Scientist: The target is large ribosomal subunit protein uL6c from Mamiellales.

Target sequence: MLASQVSTFARGDATISPQSTARGRTVVRATIEAKESRIGKQPVAVPKGVTYTLKDNHLAVKGPKGSLEMSFPDTMVFTEEGDSIKISRANDTPDARKGHGLYRTLANNMMVGVSTGFEKKLKLLGVGYKASMQGKDLNLALGYSHPVIMKLPEGVQVTCPSNTEVVVSGYDKVEVGNFAAIIRSKRPPEPYKGKGIRYENEVVIQKEGKRGK

Starting minibinder: MLDFLTRALEYMSEDDMEDLLFFLEYSVRKMRKSGSGSPEEIKELFEMMMIIFEEIEDMEEEQ

Computed backbone of the complex, before any changes:
């Protein structure tokens, strides 16, 4: 009993690969169609005021707001085209296909970040929940027995336009996004839009159903 | 392991996914700069990032 189950599971007997006998053509057709990222095909614009160097898949950018650099895998090929950089796949492997859009987006974020910068806006929902700046630190009252005090990472600025709003900004989207995520994690939003820290756009969603609208 | 991520994504909002993506990107940076993390761990983080990015891209195309 157990041995036969294990044998069947662990081993594809020749009869198991029964070709297939029946569906070879249909399966082959479906398997051949690989998805390509439409985001990955978009060239990355180099904004005015931004300079870059690109050598051995290492991209370094400098702009008015700061400087960033990153090395990209050899599954990506960079082609300079005047005011933009096109990112292509070096091959047709699954890794190259899956990464194409991600790495294009990462490169684009570097360009936008050092030129225009990024912002994340958060709102505090709940009685007594407050945000303020305490010197250079972010101070959050979230209903705990103590305040939550957070030091800002380098290159990240935080302002509190009101005592229920926090704006995180900077030129490095990863640093801005990660810090915003850490803030949100201190009191995550409740499932039914109850108390918590939410992104500004998050307030509107998630009434599924169209009751009345 | 990646199966669990795929199932978890079904219950996550786009904002939850983006938060996780930023955390993974940050984690890879820290591991590379400090020399911590095995090549297998870093590769796994990149695999997770690619899956999450693809899901976000699909959701945004539907909007």
């Amino acid at each position: 009993m157990l041995a036969s189950q294990v044998s069947t599971f662990a081993r594809g007997d020749a009869t198991i690969s029964p070709q297939s006998t029946a569906r070879g053509r249909t399966v082959v057709r479906a398997t051949i169609e690989a998805k390509e990222s439409r985001i990955g095909k978009q060239p990355v614009a180099v904004p005015k005021g931004v300079t870059y160097t690109l050598k051995d898949n290492h991209l370094a950018v400098k702009g008015p707001k700061g400087s960033l650099e990153m090395s990209f895998p050899d599954t990506m090929v960079f082609t300079e085209e005047g005011d933009s950089i096109k990112i292509s796949r070096a091959n047709d492997t699954p890794d190259a296909r899956k990464g194409h859009g991600l790495y294009r987006t990462l490169a684009n974020n570097m360009m936008v970040g050092v030129s225009t910068g990024f912002e994340k806006k958060l709102k505090l929902l709940g009685v007594g929940y407050k945000a303020s700046m305490q010197g250079k630190d972010l101070n959050l009252a979230l209903g705990y027995s103590h305040p939550v005090i957070m030091k800002l990472p380098e290159g990240v600025q935080v302002t509190c336009p009101s005592n229920t709003e926090v704006v995180v900004s900077g030129y490095d989207k990863v640093e801005v996004g990660n810090f915003a995520a850490i803030i949100r994690s201190k009191r995550p939003p409740e499932p039914y839009k109850g108390k918590g820290i939410r992104y500004e756009n998050e307030v509107v969603i998630q009434k599924e159903g169209k009751r009345g609208k | 392991m990646l199966d669990f991520l795929t199932r978890a994504l079904e219950y996550m909002s786009e904002d939850d996914m983006e938060d996780l993506l930023f955390f993974l990107e940050y984690s890879v940076r820290k591991m590379r700069k400090s020399g911590s993390g095995s090549p297998e761990e870093i590769k796994e983080l990149f695999e997770m990032m690619m899956i999450i990015f693809e899901e976000i891209e699909d959701m945004e195309e539907e909007q």

Colleague: Every structure and outcome here is a computed prediction, not a laboratory measurement.

Scientist: What is the net effect of Y26I+R32M+F53W on binding?

Colleague: A large predicted loss. The binder shifts, and its residue 26 trades target E175 for V174, while M32 loses a faint contact with target S71. W53, on helix 3, keeps target G101 and L102, reaches I39 and hydrogen-bonds to T105. Its bulk may be awkward, but no mutation can be singled out.

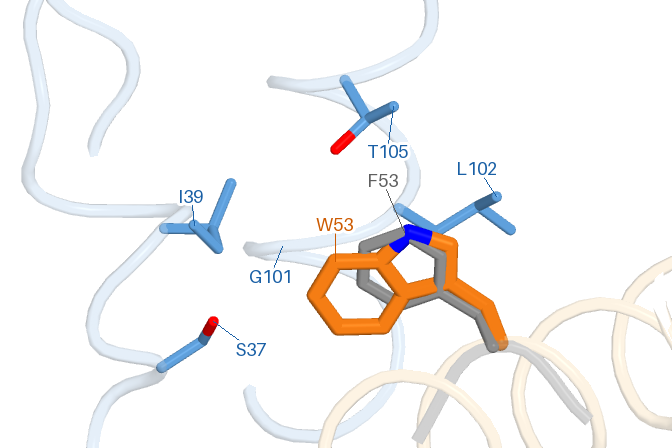
F53W beside target I39, G101, L102 and T105, with the old side chain gray, the new one orange and target residues blue. In every panel, a dashed line is a polar contact in that particular model; the text goes by what most predictions agree on, which may be fewer bonds.

Scientist: How does F53M alone rank against the parent sequence?

Colleague: Far below it in predicted binding. Binder F53 lies against target G101, L102 and T105; methionine loses G101 and the pose moves. Glycine has no side chain, so a flat ring probably covers that spot better.

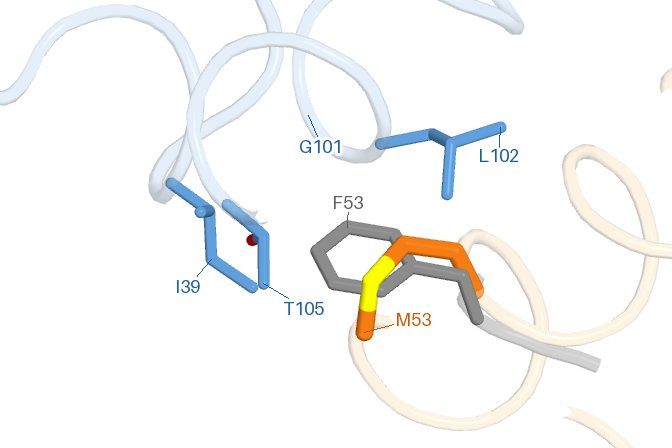
F53M with target I39, G101, L102 and T105.

Scientist: Does M50E compromise recognition of the target?

Colleague: No, predicted recognition is about the same, and the parent sequence stays. In a shifted pose, glutamate keeps methionine's contacts with target K98 and G99, adds L102 and hydrogen-bonds to Y103. That bond may offset the cost of bringing in a charge.

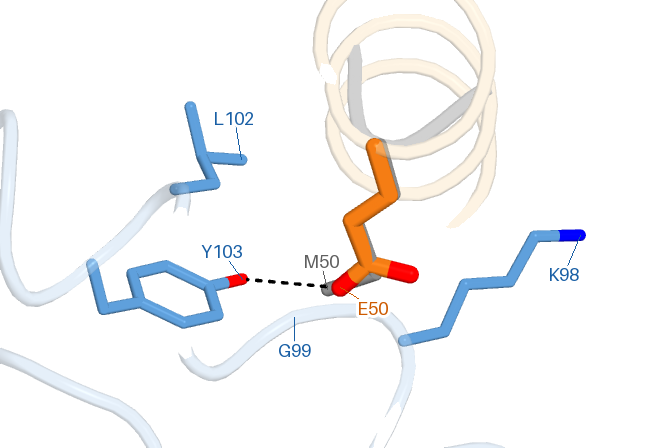
M50E with target K98, G99, L102 and Y103, the old binder laid onto the new pose.

Scientist: With F53L, is binding increased, decreased or unchanged?

Colleague: Sharply decreased in the prediction. Leucine keeps target G101 and L102 but loses T105, and the binder moves. Being hydrophobic is apparently not enough here.

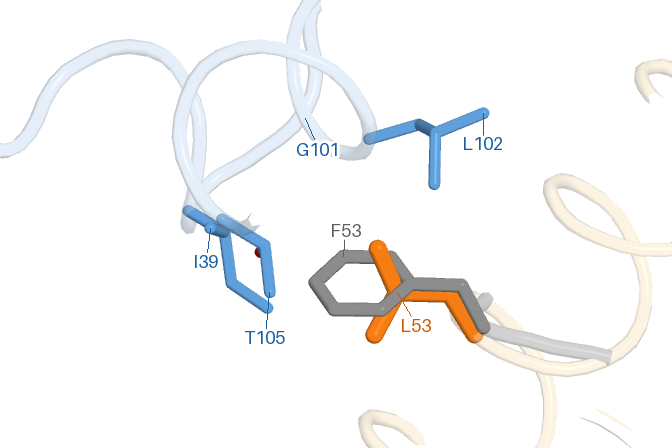
F53L with target G101, L102 and T105, the old binder laid onto the new pose.

Scientist: How does S13N+F22K+F23L compare with the parent sequence?

Colleague: It is expected to underperform badly, with no reliable placement on the target. Binder F22, on helix 2, had rested on target K173, V174, G177 and N178, whereas S13 only grazed target R184, and F23 only N178. Lysine near target K173 could be repelled, but the three effects are inseparable.

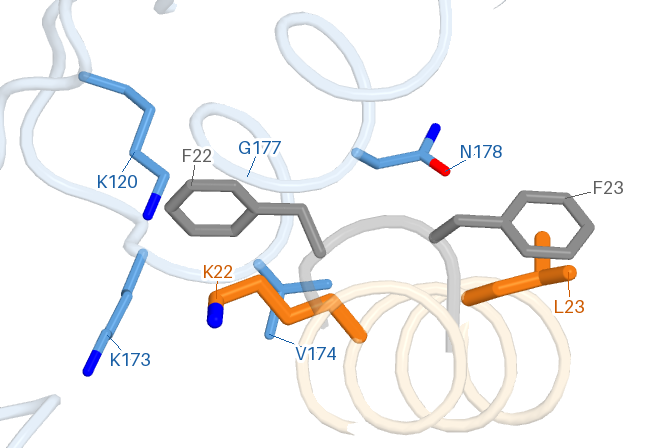
F22K and F23L with target K120, K173, V174, G177 and N178.

Scientist: What does M49L do to binding overall?

Colleague: The prediction is a large net loss. Binder M49 rests on target L102, while leucine makes no lasting contact and the pose changes. The shorter, branched chain may lack the reach.

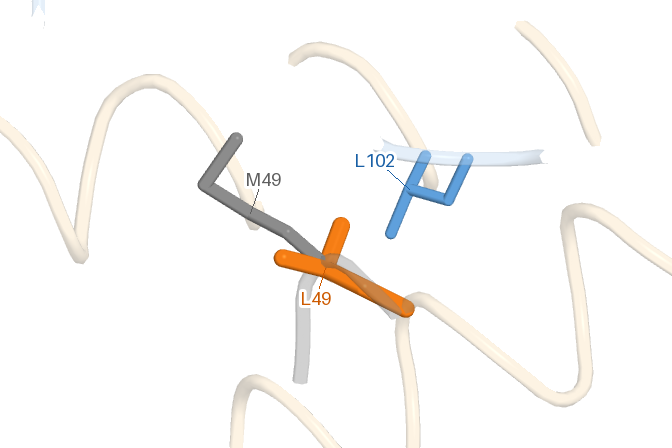
M49L with target L102.

Scientist: Where does S13A rank?

Colleague: Far below the parent sequence, with no dependable pose predicted. Serine only brushes target R184, so the contacts don't explain this. It sits in the loop before binder helix 2 and might help cap that helix.

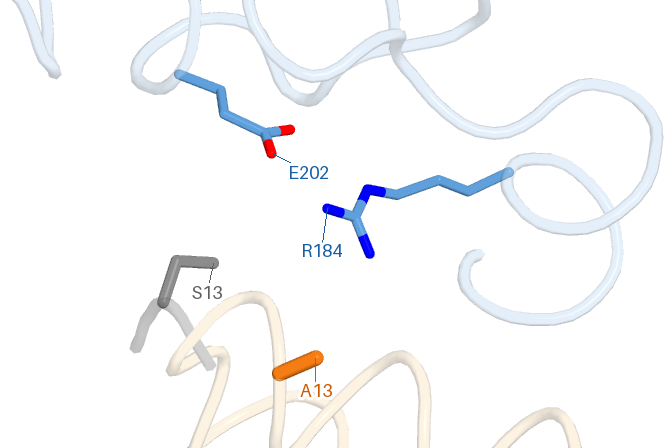
S13A with target R184 and E202, the variant laid onto the earlier pose.

Scientist: Does D15N+D16E+F22E compromise recognition?

Colleague: Yes, predicted recognition is plainly worse. On the binder, N15 leaves target Y199 and E202, E16 loses aspartate's salt bridge to target R184, and E22 only skims the surface phenylalanine covered. As the pose shifts, binder E18 and D19 also lose their bridges to target K120 and R184. Helix 2 seems to loosen broadly.

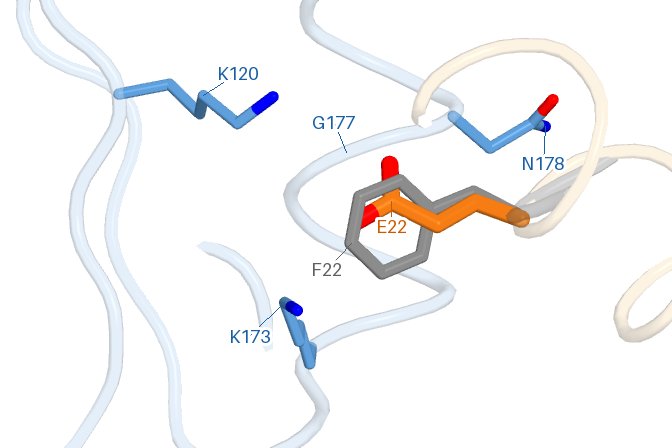
F22E with target K120, K173, G177 and N178, the old binder laid onto the new pose.

Scientist: How would you classify the effect of E47R?

Colleague: Predicted binding is increased, and this becomes the parent sequence. Binder E47, on helix 3, sat near the like charge of target D95. Arginine forms a salt bridge with it as the pose adjusts, so turning repulsion into attraction is the likely reason.

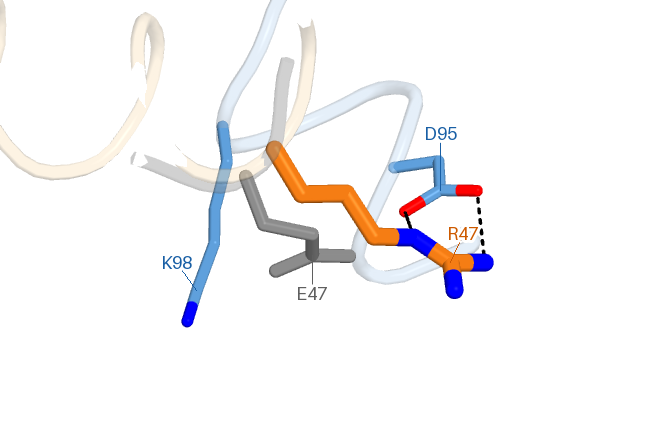
E47R with target D95 and K98.

Scientist: How does E57L fare against this parent sequence?

Colleague: It probably falls far short, as the prediction finds no trustworthy pose. Binder E57 lies against target I39, which might seem to suit leucine. In the starting design, though, it also hydrogen-bonded to target S37 and the I39 backbone, so the site may need a polar tip.

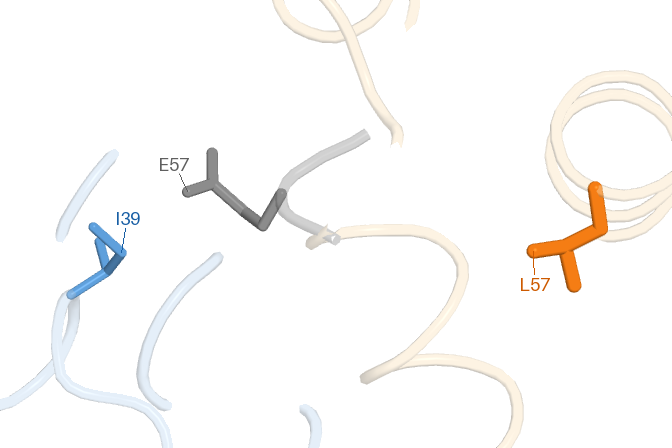
E57L with target I39, the variant laid onto the earlier pose.

Scientist: What is the net effect of R29M+R32D+F53M?

Colleague: A large predicted loss, with no convincing pose. Binder R29 had bridged to target D172, which methionine cannot do, and R32 had lightly touched target S71. F53M was already damaging alone, so this round says little about the arginines.

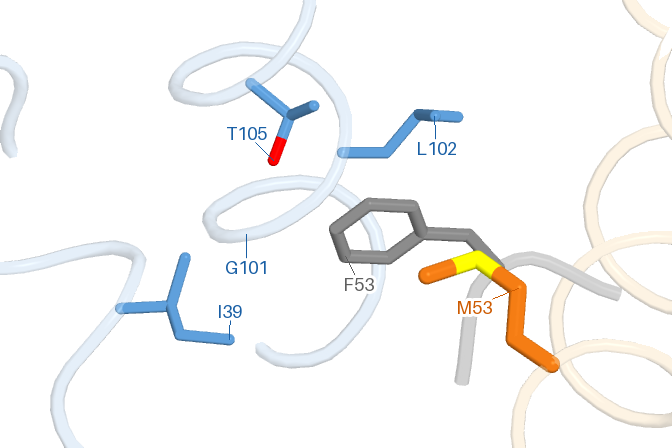
F53M with target I39, G101, L102 and T105.

Scientist: Where would you place F53Y?

Colleague: Below the parent sequence in predicted binding, by a clear margin. Tyrosine keeps target G101, L102 and T105 and hydrogen-bonds to T105 and the G101 backbone, but loses I39, which phenylalanine now touches. The bonds may not repay the cost of taking a hydroxyl out of water.

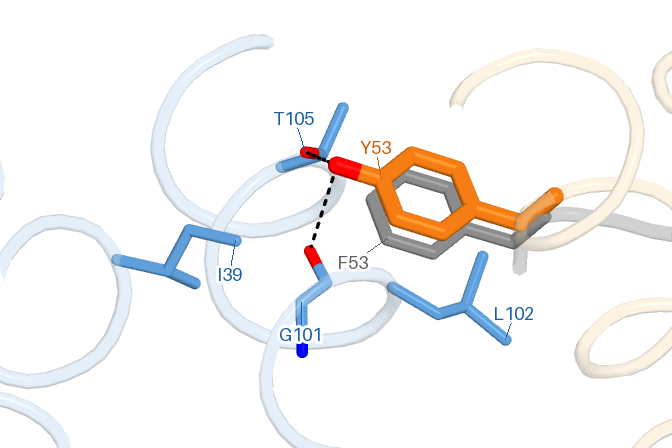
F53Y with target I39, G101, L102 and T105.

Scientist: Is recognition compromised by E25D+F53I+E57D?

Colleague: Yes, severely in the prediction, which settles on no firm pose. Both aspartates shorten binder side chains that touched the target, E25 at V174 and E57 at I39, while isoleucine removes the ring at 53. Any of these could contribute.

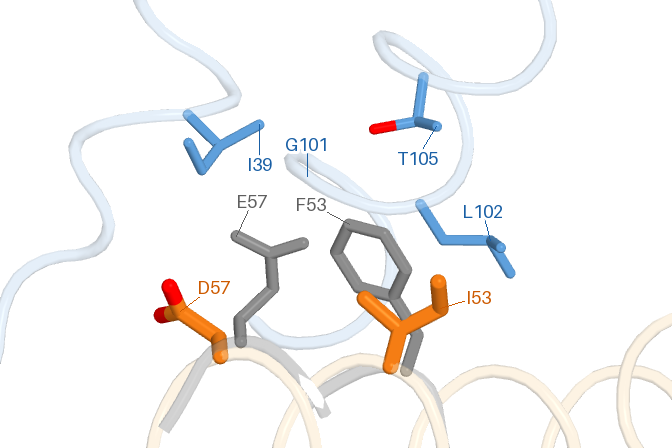
F53I and E57D with target I39, G101, L102 and T105, the variant laid onto the earlier pose.

Scientist: Does F23Y increase binding, decrease it or leave it unchanged?

Colleague: Predicted binding is essentially unchanged, so it isn't carried forward. Either ring only grazes target N178, which may be why the hydroxyl matters little. A new salt bridge from binder E54 to target K98 brings no clear benefit.

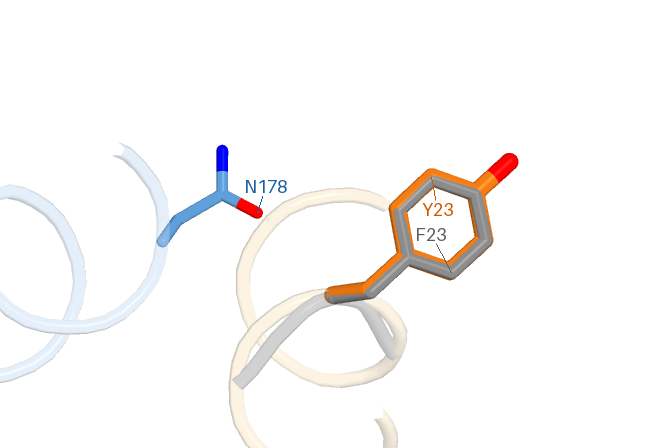
F23Y with target N178.

Scientist: How do you evaluate F22N+R32Q+D58E?

Colleague: It is predicted to outperform the parent sequence and replaces it. Binder N22 covers less than phenylalanine but hydrogen-bonds to the backbone of target V174. Q32 turns a faint touch on target S71 into packing and a backbone hydrogen bond, while residue 58 has no stable contact before or after.

The pose shifts, bringing binder E25 and M49 against target L106 and binder F46 against target P73, though binder E18 and D19 lose their salt bridges. Neutral amides may suit these accessible backbone groups, but the credit belongs to the set.

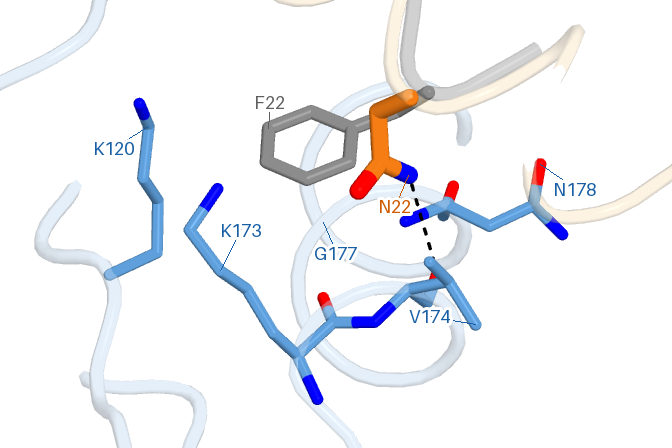
F22N with target K120, K173, V174, G177 and N178.

Scientist: What net effect does F46Q+M50I+F53Y have?

Colleague: A large predicted loss. Binder F46 had nestled against target M70, P73 and Y103; glutamine only brushes the last two. I50 keeps target K98 and G99 but loses D95 and Y103, and Y53 again gains hydrogen bonds while losing target I39. Binder Q32 also leaves target S71 as the pose moves. F53Y hurt alone, and reduced packing at 46 and 50 may add to that.

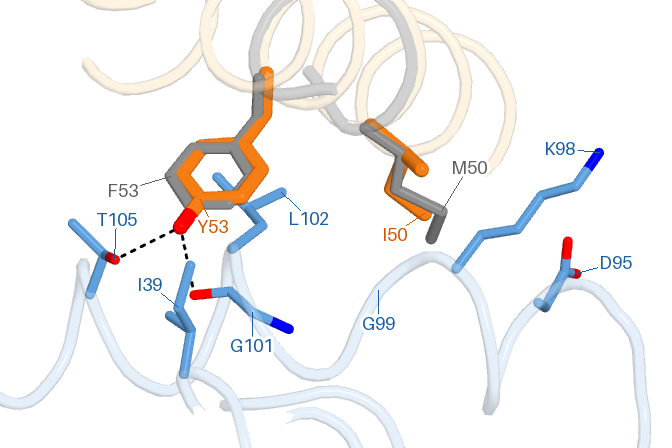
F53Y and M50I with target I39, D95, K98, G99, G101, L102 and T105.

Scientist: Which design is best overall?

Colleague: The one carrying E47R and F22N+R32Q+D58E. It ranks far above the start in predicted binding, with a confidently modelled interface.

Final sequence: MLDFLTRALEYMSEDDMEDLLNFLEYSVRKMQKSGSGSPEEIKELFRMMMIIFEEIEEMEEEQ

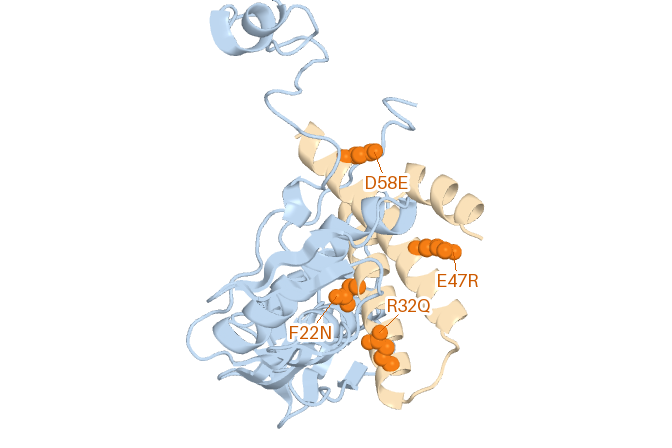
The final complex, with the target pale blue, the binder pale orange and side chains that differ from the start as orange spheres.

Scientist: So what does this target want from a binder?

Colleague: On binder helix 3, the predictions favor phenylalanine at 53 over target G101, L102 and T105, methionine at 49 reaching target L102, and glutamate at 57 beside target I39. Arginine at 47 complements target D95. Binder F46 adds packing, though it was never changed alone, and 50 tolerates methionine or glutamate.

On helix 2, the favored design has amides at 22 and 32 bonding to the backbone of target V174 and S71. Binder D16, R29 and K30 pair with target R184, D172 and E175, while binder D19 and Y26 rest on target Y199 and N178, though none was tested singly.

The predictions argue against replacing binder F53, putting leucine at 49 or 57, or leaving an acid opposite target D95. They also favor keeping binder S13, despite its slight contact, and show that extra hydrogen bonds need not improve a design.